# Side-chain swaps in a minibinder against TusB

A phenylalanine projects from a helix of the sulfur relay protein TusB from Vibrio, marking a site where hydrophobic side chains lie among acidic ones. The binder designed for this site is a 79-residue minibinder. Nothing here is measured in a laboratory: both the structures and the effect of each swap are computed.

Target sequence: MLHIIKTIDAIEDSLLFSHLDDQFILVEDAVYGLISQKVLNGPIKDHLDHCYALAQDVQARGLDVQSIFKSQLVDFDAFVGLTEMHIQTMTWE

Starting binder: MRRLIDFLDRVPEALRPYVERGEIPADEIRTIFANVRRRWKARLEANADRPEMTEAELDAAIDEYGDRLLSIAEAVAAA

Predicted structure:
Amino acid sequence: MLHIIKTIDAIEDSLLFSHLDDQFILVEDAVYGLISQKVLNGPIKDHLDHCYALAQDVQARGLDVQSIFKSQLVDFDAFVGLTEMHIQTMTWE
Amino acid sequence: MRRLIDFLDRVPEALRPYVERGEIPADEIRTIFANVRRRWKARLEANADRPEMTEAELDAAIDEYGDRLLSIAEAVAAA
Repeated sequence: MLHIIKTIDAIEDSLLFSHLDDQFILVEDAVYGLISQKVLNGPIKDHLDHCYALAQDVQARGLDVQSIFKSQLVDFDAFVGLTEMHIQTMTWE
Repeated sequence: MRRLIDFLDRVPEALRPYVERGEIPADEIRTIFANVRRRWKARLEANADRPEMTEAELDAAIDEYGDRLLSIAEAVAAA
């Protein structure tokens, strides 16, 4: 399942209900979580290698994400590719 | 066919807010759906002995969903 996470407040719930093979993409204001020590020290810490962020939303907000996460930034084409890889998507707001 | 339609139903929902805000221009939408078409044609060729759909069915489905987003993008650009 691909989890599309639109808010910081939804990050924890999406991770709590996830399975081993699930992937995550942070979109909209959820991308602010990537510059929050509170968020990065929380449940997302163990999921960073399968958590992506939409580059458009990061750039639009002027965020300077840590270099370890830069390989997890995706454009719209890659976002569509993530959706294609999974039978289901769930959107969290 | 069901896998393609289930996937294509999700793409407009994911991208529509960005298209409506003018953040994805029509040329980028065309490129995205050209890449989808290429990947699914490769999948059909890999399974040619038991194909999920015809190439005509694939093209029609991709055109239908791509045209939905393109119509929005063109309307936004004209406004």

That phenylalanine, Phe76, forms a hydrophobic patch with target Phe79 and Val80, bordered by Asp57, Asp77 and Glu84. The binder covers it with helix 1, helix 2 and the loop between them. Each mutant is built from and compared with the parent, meaning the best design so far.

## 1. Arg10Met and Tyr18Leu

With Arg10Met and Tyr18Leu in place, the binder is predicted to fall far short of the parent. On helix 1, Arg10 hydrogen-bonds to the backbone of target Thr83 and His86, while Tyr18 lies against target Leu54 and Phe76 and bonds to Asp57. Neither new side chain can supply those bonds, and the mutant has no reliable docked position. The two effects cannot be separated.

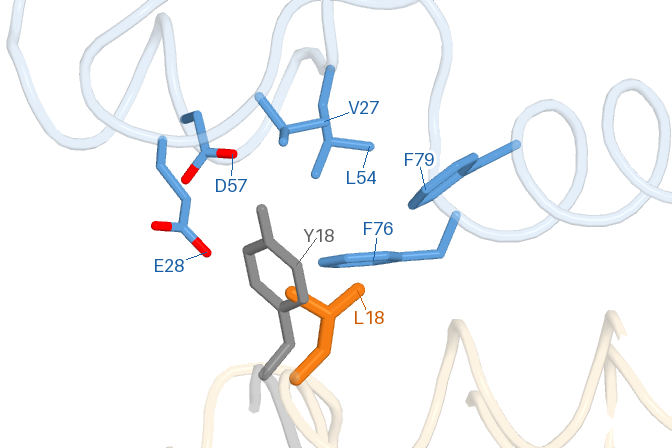
Tyr18Leu is overlaid on the parent's pose near target Leu54, Asp57 and Phe76, with the old side chain gray, the new one orange and target residues blue. Each close-up shows one of several predicted models, with close polar atoms joined by dashes; the discussion ignores those that don't recur across predictions.

## 2. Leu15Asp

Given Leu15Asp, the model expects greatly diminished binding. Leu15, on helix 1, rests on target Phe76, Phe79 and Val80, whereas the aspartate mutant cannot be placed with confidence. Burying a charge against this hydrophobic patch is probably too costly.

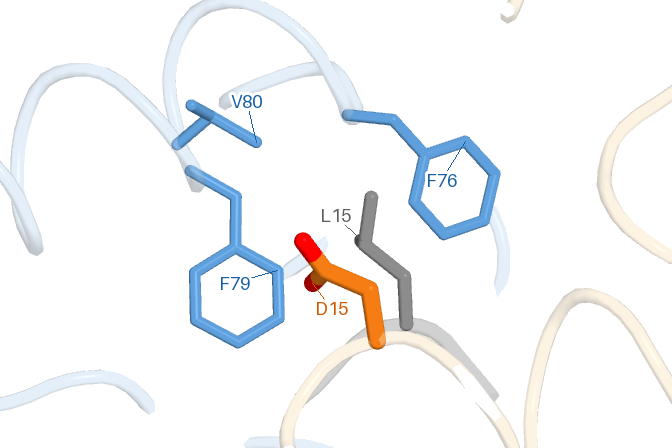
Leu15Asp is overlaid on the parent's pose beside target Phe76, Phe79 and Val80.

## 3. Glu23Asp and Arg43Glu

Adding Glu23Asp and Arg43Glu should make predicted binding much weaker. Glu23, in the binder's loop, hydrogen-bonds to target Gln56, and Arg43, on helix 2, grazes target Glu84. No dependable complex emerges after the swaps. The shorter aspartate may fail to reach Gln56, and the new glutamate may repel Glu84.

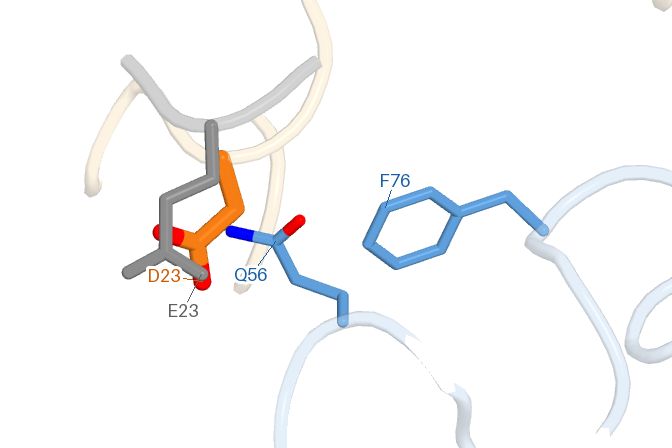
Glu23Asp is overlaid on the parent's pose near target Gln56 and Phe76.

## 4. Glu28Val

Judged against the parent, Glu28Val confers sharply diminished predicted binding. The binder's Glu28, on helix 2, only brushes target Phe76, yet the valine mutant has no settled placement. So light a contact does not explain so large a loss.

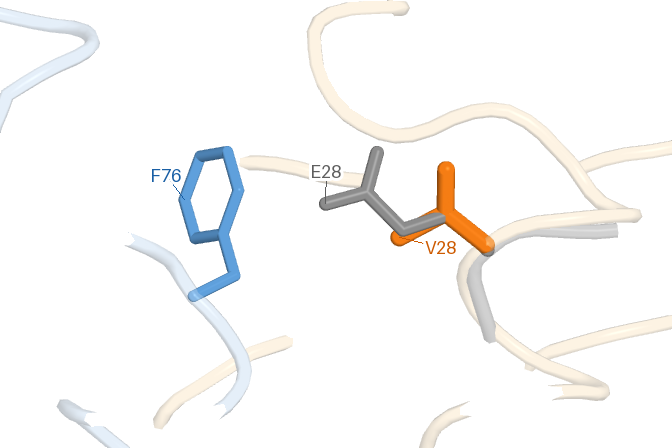
Glu28Val is overlaid on the parent's pose next to target Phe76.

## 5. Ile32Met and Asn35Gln

Consider Ile32Met with Asn35Gln, a pair on helix 2 that greatly worsens modelled binding. Ile32 sits against target Phe76, Asp77 and Val80, and methionine gives up Val80. The hydrogen bond from Asn35 to target Asp77 fades to a faint contact with glutamine, and binder Arg39 stops packing against target Glu84. Either longer side chain may fit poorly here.

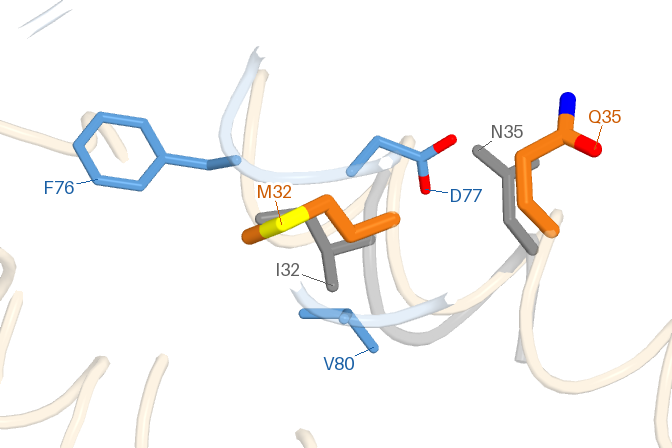
Ile32Met and Asn35Gln are shown with target Phe76, Asp77 and Val80.

## 6. Phe7Leu and Tyr18Gly

With Phe7Leu and Tyr18Gly in place, the binder is computed to underperform the parent by a wide margin. Phe7, on helix 1, covers target Val80, Thr83 and Glu84, and leucine offers less surface. Glycine removes the Tyr18 ring and its bond to target Asp57, and may also loosen the helix. The mutant's placement is too uncertain to assign new contacts.

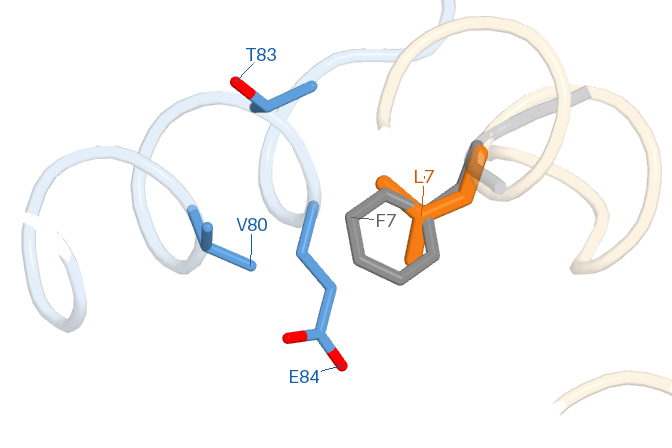
Phe7Leu is overlaid on the parent's pose beside target Val80, Thr83 and Glu84.

## 7. Ile32Phe

Given Ile32Phe, binding is expected to be far poorer. Isoleucine fits against target Phe76, Asp77 and Val80, but phenylalanine yields no convincing complex. This single swap suggests that hydrophobicity is not enough at position 32, where a rigid ring is probably too bulky.

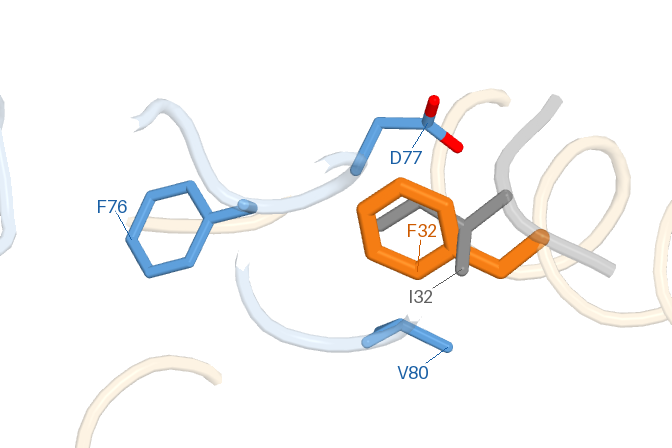
Ile32Phe is shown with target Phe76, Asp77 and Val80.

## 8. Glu23Val and Asn35Tyr

Adding Glu23Val and Asn35Tyr should, by prediction, weaken binding severely. Valine removes a negative charge near target Asp57 but cannot hydrogen-bond to Gln56 as Glu23 does. Tyrosine is probably too large to reproduce the bond from Asn35 to target Asp77. The mutant docks in no trustworthy way, and either swap could be responsible.

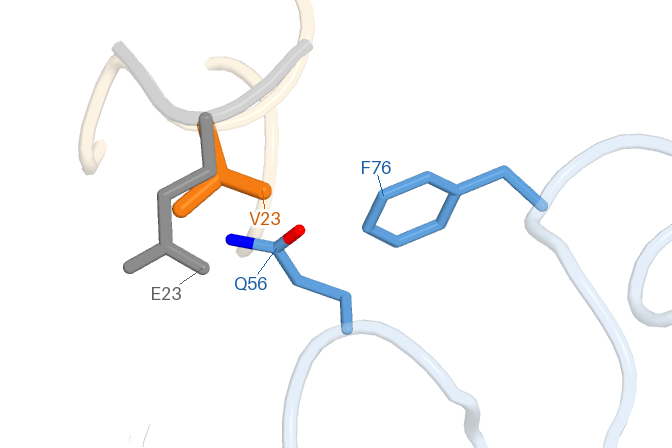
Glu23Val is overlaid on the parent's pose near target Gln56 and Phe76.

## 9. Asp6Asn

Judged against the parent, Asp6Asn confers improved predicted binding. Asp6, on helix 1, has no lasting contact with the target. Asparagine lightly touches target Ile87, and binder Arg10 gains a hydrogen bond to target Thr89. Removing a negative charge one turn from Arg10 may free the arginine to engage the target. This mutant becomes the parent.

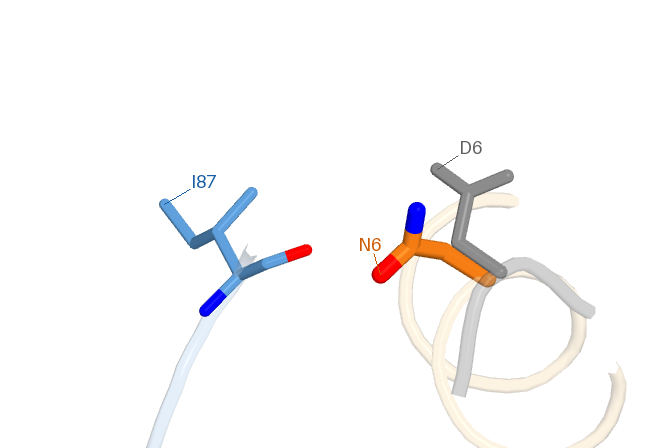
Asp6Asn is shown beside target Ile87.

## 10. Tyr18Met

Consider Tyr18Met, which worsens computed binding drastically. Methionine has neither the ring that meets target Leu54 and Phe76 nor the hydroxyl that can bond to Asp57, and no reliable complex results. Tyrosine's combination of ring and hydroxyl therefore appears important, consistent with the earlier leucine and glycine mutants.

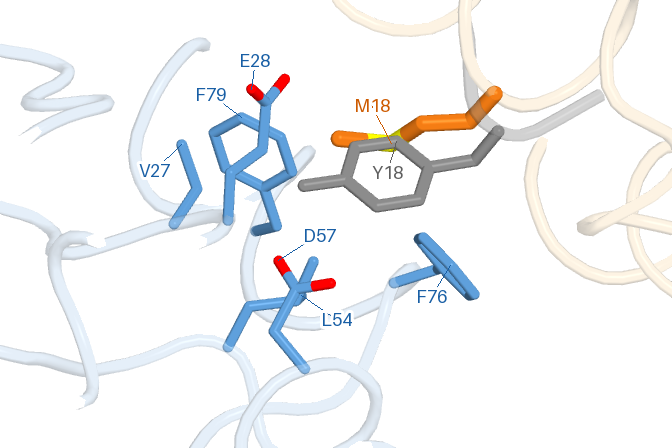
Tyr18Met is shown among target residues including Leu54, Asp57, Phe76 and Phe79.

## 11. Glu13Ala and Ile32Thr

With Glu13Ala and Ile32Thr in place, the binder is predicted to trail the parent badly. Position 13, on helix 1, makes no stable target contact before or after. Threonine at 32 keeps target Val80 but loses Phe76 and Asp77. This smaller, more polar side chain is the likelier cause, although it is not tested alone.

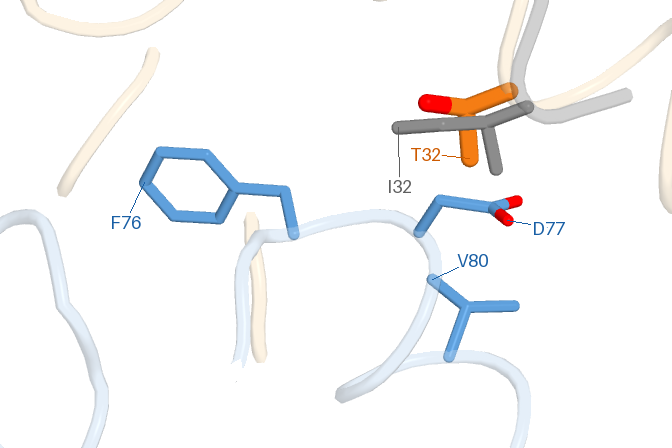
Ile32Thr is shown with target Phe76, Asp77 and Val80.

## 12. Glu28Ile

Given Glu28Ile, the model expects strongly diminished binding. The glancing contact with target Phe76 disappears, and binder Leu15 also comes away from that ring. Isoleucine and valine are both hydrophobic and branched near the backbone, so both may disturb this part of helix 2 and affect the interface indirectly.

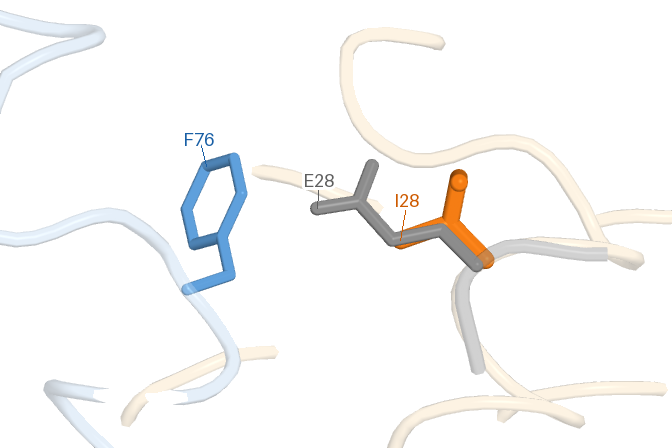
Glu28Ile is shown near target Phe76.

## 13. Arg10Met and Ile32Ala

Adding Arg10Met and Ile32Ala should make modelled binding far weaker. Methionine leans on target Thr89 but loses arginine's hydrogen bonds to Thr83, His86 and Thr89. Alanine leaves target Phe76 and only skims Asp77 and Val80. Binder Leu15 also loses target Phe76, and Glu23 its bond to target Gln56, suggesting that the pair loosens the interface broadly.

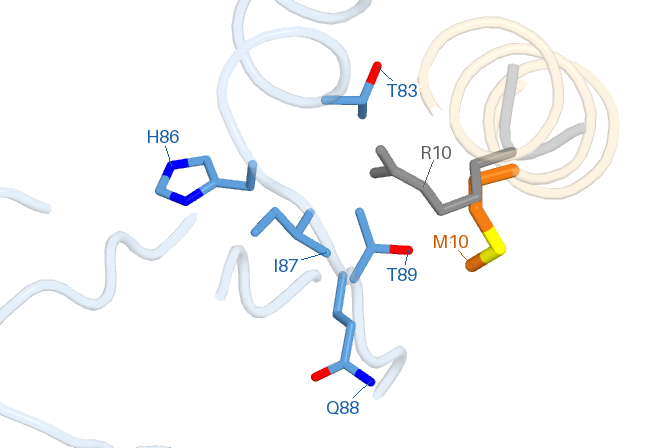
Arg10Met is shown with target Thr83, His86, Ile87, Gln88 and Thr89.

## 14. Phe7Met and Ile32Met

Judged against the parent, Phe7Met with Ile32Met confers much poorer computed binding. Met7 retains target Glu84 but not Val80 or Thr83, and Met32 and binder Leu15 both lose Val80 too. Binder Arg10 stops packing against target Thr83, and Trp40 loses its bond to target Glu84. A new salt bridge from binder Arg39 to target Asp77 apparently cannot offset these losses.

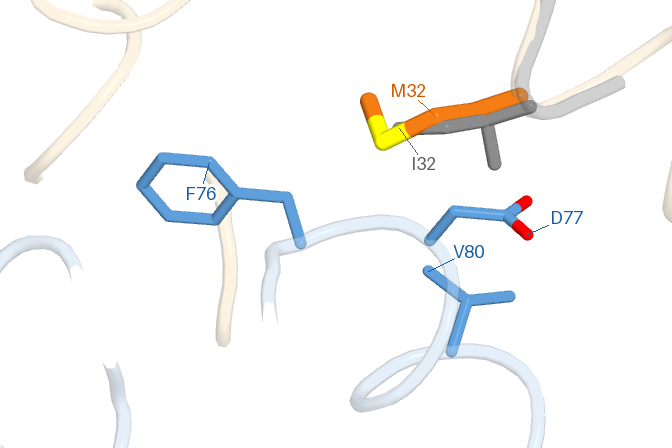
Ile32Met is shown with target Phe76, Asp77 and Val80.

## 15. Arg16Gly and Glu45Ala

Consider Arg16Gly with Glu45Ala, which together improve predicted binding. Neither position, on helices 1 and 2 respectively, holds a steady target contact before or after. However, binder Asn6 now hydrogen-bonds to the backbone of target Ile87, and Arg10 settles against that same residue. A small adjustment of the helices is possible, but the contacts reveal neither the mechanism nor which swap matters. Both join Asp6Asn in the new parent.

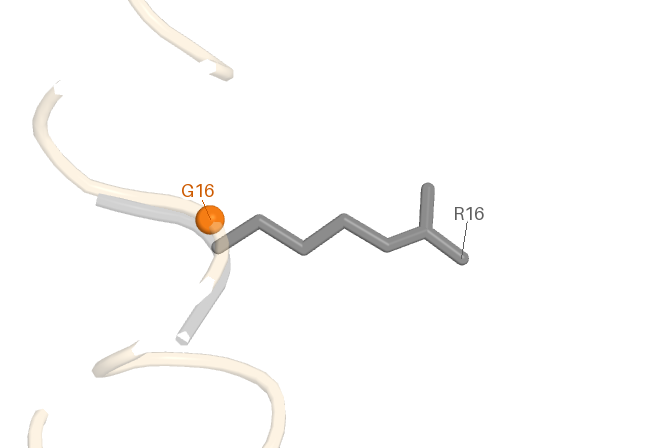
Arg16Gly is shown with no target residue close enough to be drawn.

## 16. Ile24Phe

With Ile24Phe in place, the binder is expected to underperform the parent heavily. This loop position contacts target Phe76 with either side chain. Binder Arg10, Leu15 and Glu28 gain packing against target Thr89, Phe79 and Phe76 respectively, but Asn35 loses its hydrogen bond to target Asp77. The larger ring may shift the binder into a poorer fit despite the added contact.

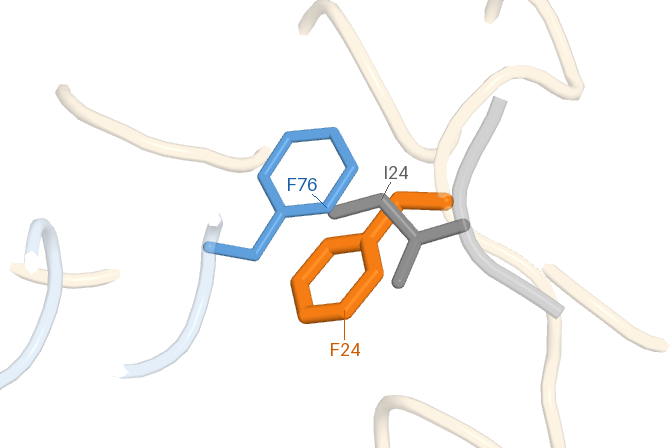
Ile24Phe is shown beside target Phe76.

## 17. Phe7His and Glu13Tyr

Given Phe7His and Glu13Tyr, the model expects much reduced binding. Histidine keeps target Glu84 but loses Val80 and Thr83, plausibly because a polar ring suits that surface less well. Glu13 hydrogen-bonds to target Thr91 in this parent, whereas tyrosine finds no steady partner. Binder Asn6, Arg10 and Trp40 lose bonds to target Ile87, Thr89 and Glu84 respectively, and new contacts with target Ile87 and Asp77 do not compensate.

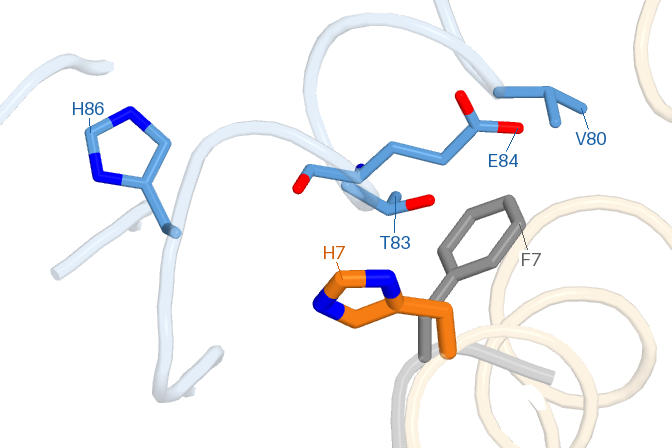
Phe7His is shown with target Val80, Thr83, Glu84 and His86.

## 18. Val11Ala and Glu23Ala

Adding Val11Ala and Glu23Ala should leave predicted binding far weaker. On helix 1, Ala11 loses valine's marginal contact with target Val80. Ala23 removes the like charge near target Asp57 and just reaches Gln56 and Phe76. Binder Arg10 trades its packing against target Thr83 and Ile87 and its bond to Thr89 for packing against Thr89, while Arg39 gains a salt bridge to target Asp77. The disturbance at Arg10 may explain the loss, but neither swap is isolated.

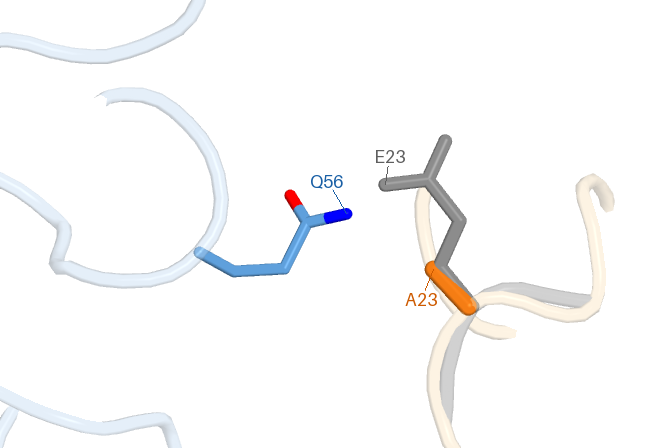
Glu23Ala is shown near target Gln56.

## The resulting design and what the site favors

The best design carries Asp6Asn, Arg16Gly and Glu45Ala. It is predicted to bind far better than the starting binder, and its interface is modelled with confidence.

Final binder: MRRLINFLDRVPEALGPYVERGEIPADEIRTIFANVRRRWKARLAANADRPEMTEAELDAAIDEYGDRLLSIAEAVAAA

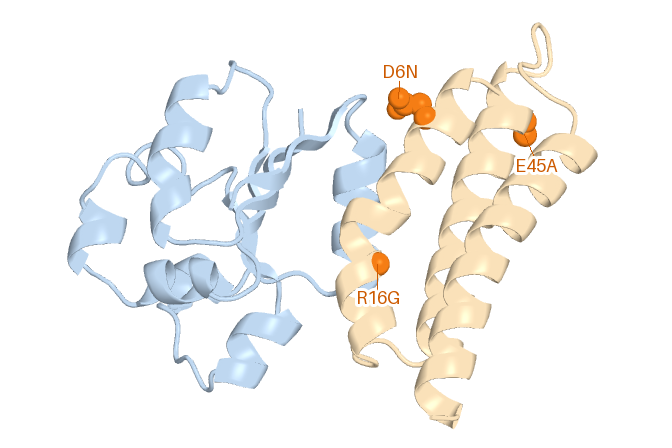
The whole final complex is shown with the target pale blue, the binder pale orange and the side chains that differ from the start as orange spheres.

The predictions favor closely fitted hydrophobic side chains over target Phe76 and Val80: phenylalanine at binder position 7, leucine at 15, and isoleucine at 24 and 32. Tyrosine at 18 extends this cover and hydrogen-bonds to target Asp57. Single swaps support the choices at 15, 18, 24 and 32, while the evidence for Phe7 comes only from pairs.

Around that core, they favor hydrogen-bond donors and positive charge. Binder Arg10 and a neutral Asn6 engage the target from Thr83 to Thr89, largely through its backbone. Binder Asn35 meets target Asp77, and Arg39, Trp40 and Arg43 converge on target Glu84. At the edge, binder Glu13 bonds to target Thr91.

The predictions disfavor an acid at 15, loss of the tyrosine at 18, phenylalanine at 24 or 32, and valine or isoleucine at 28. Mutants with smaller or more flexible residues at 32 also fare poorly, though always alongside another swap. The predicted gains come from positions that initially lack steady target contact, and they coincide with closer engagement of target Ile87 and Thr89 while the core side chains stay unchanged.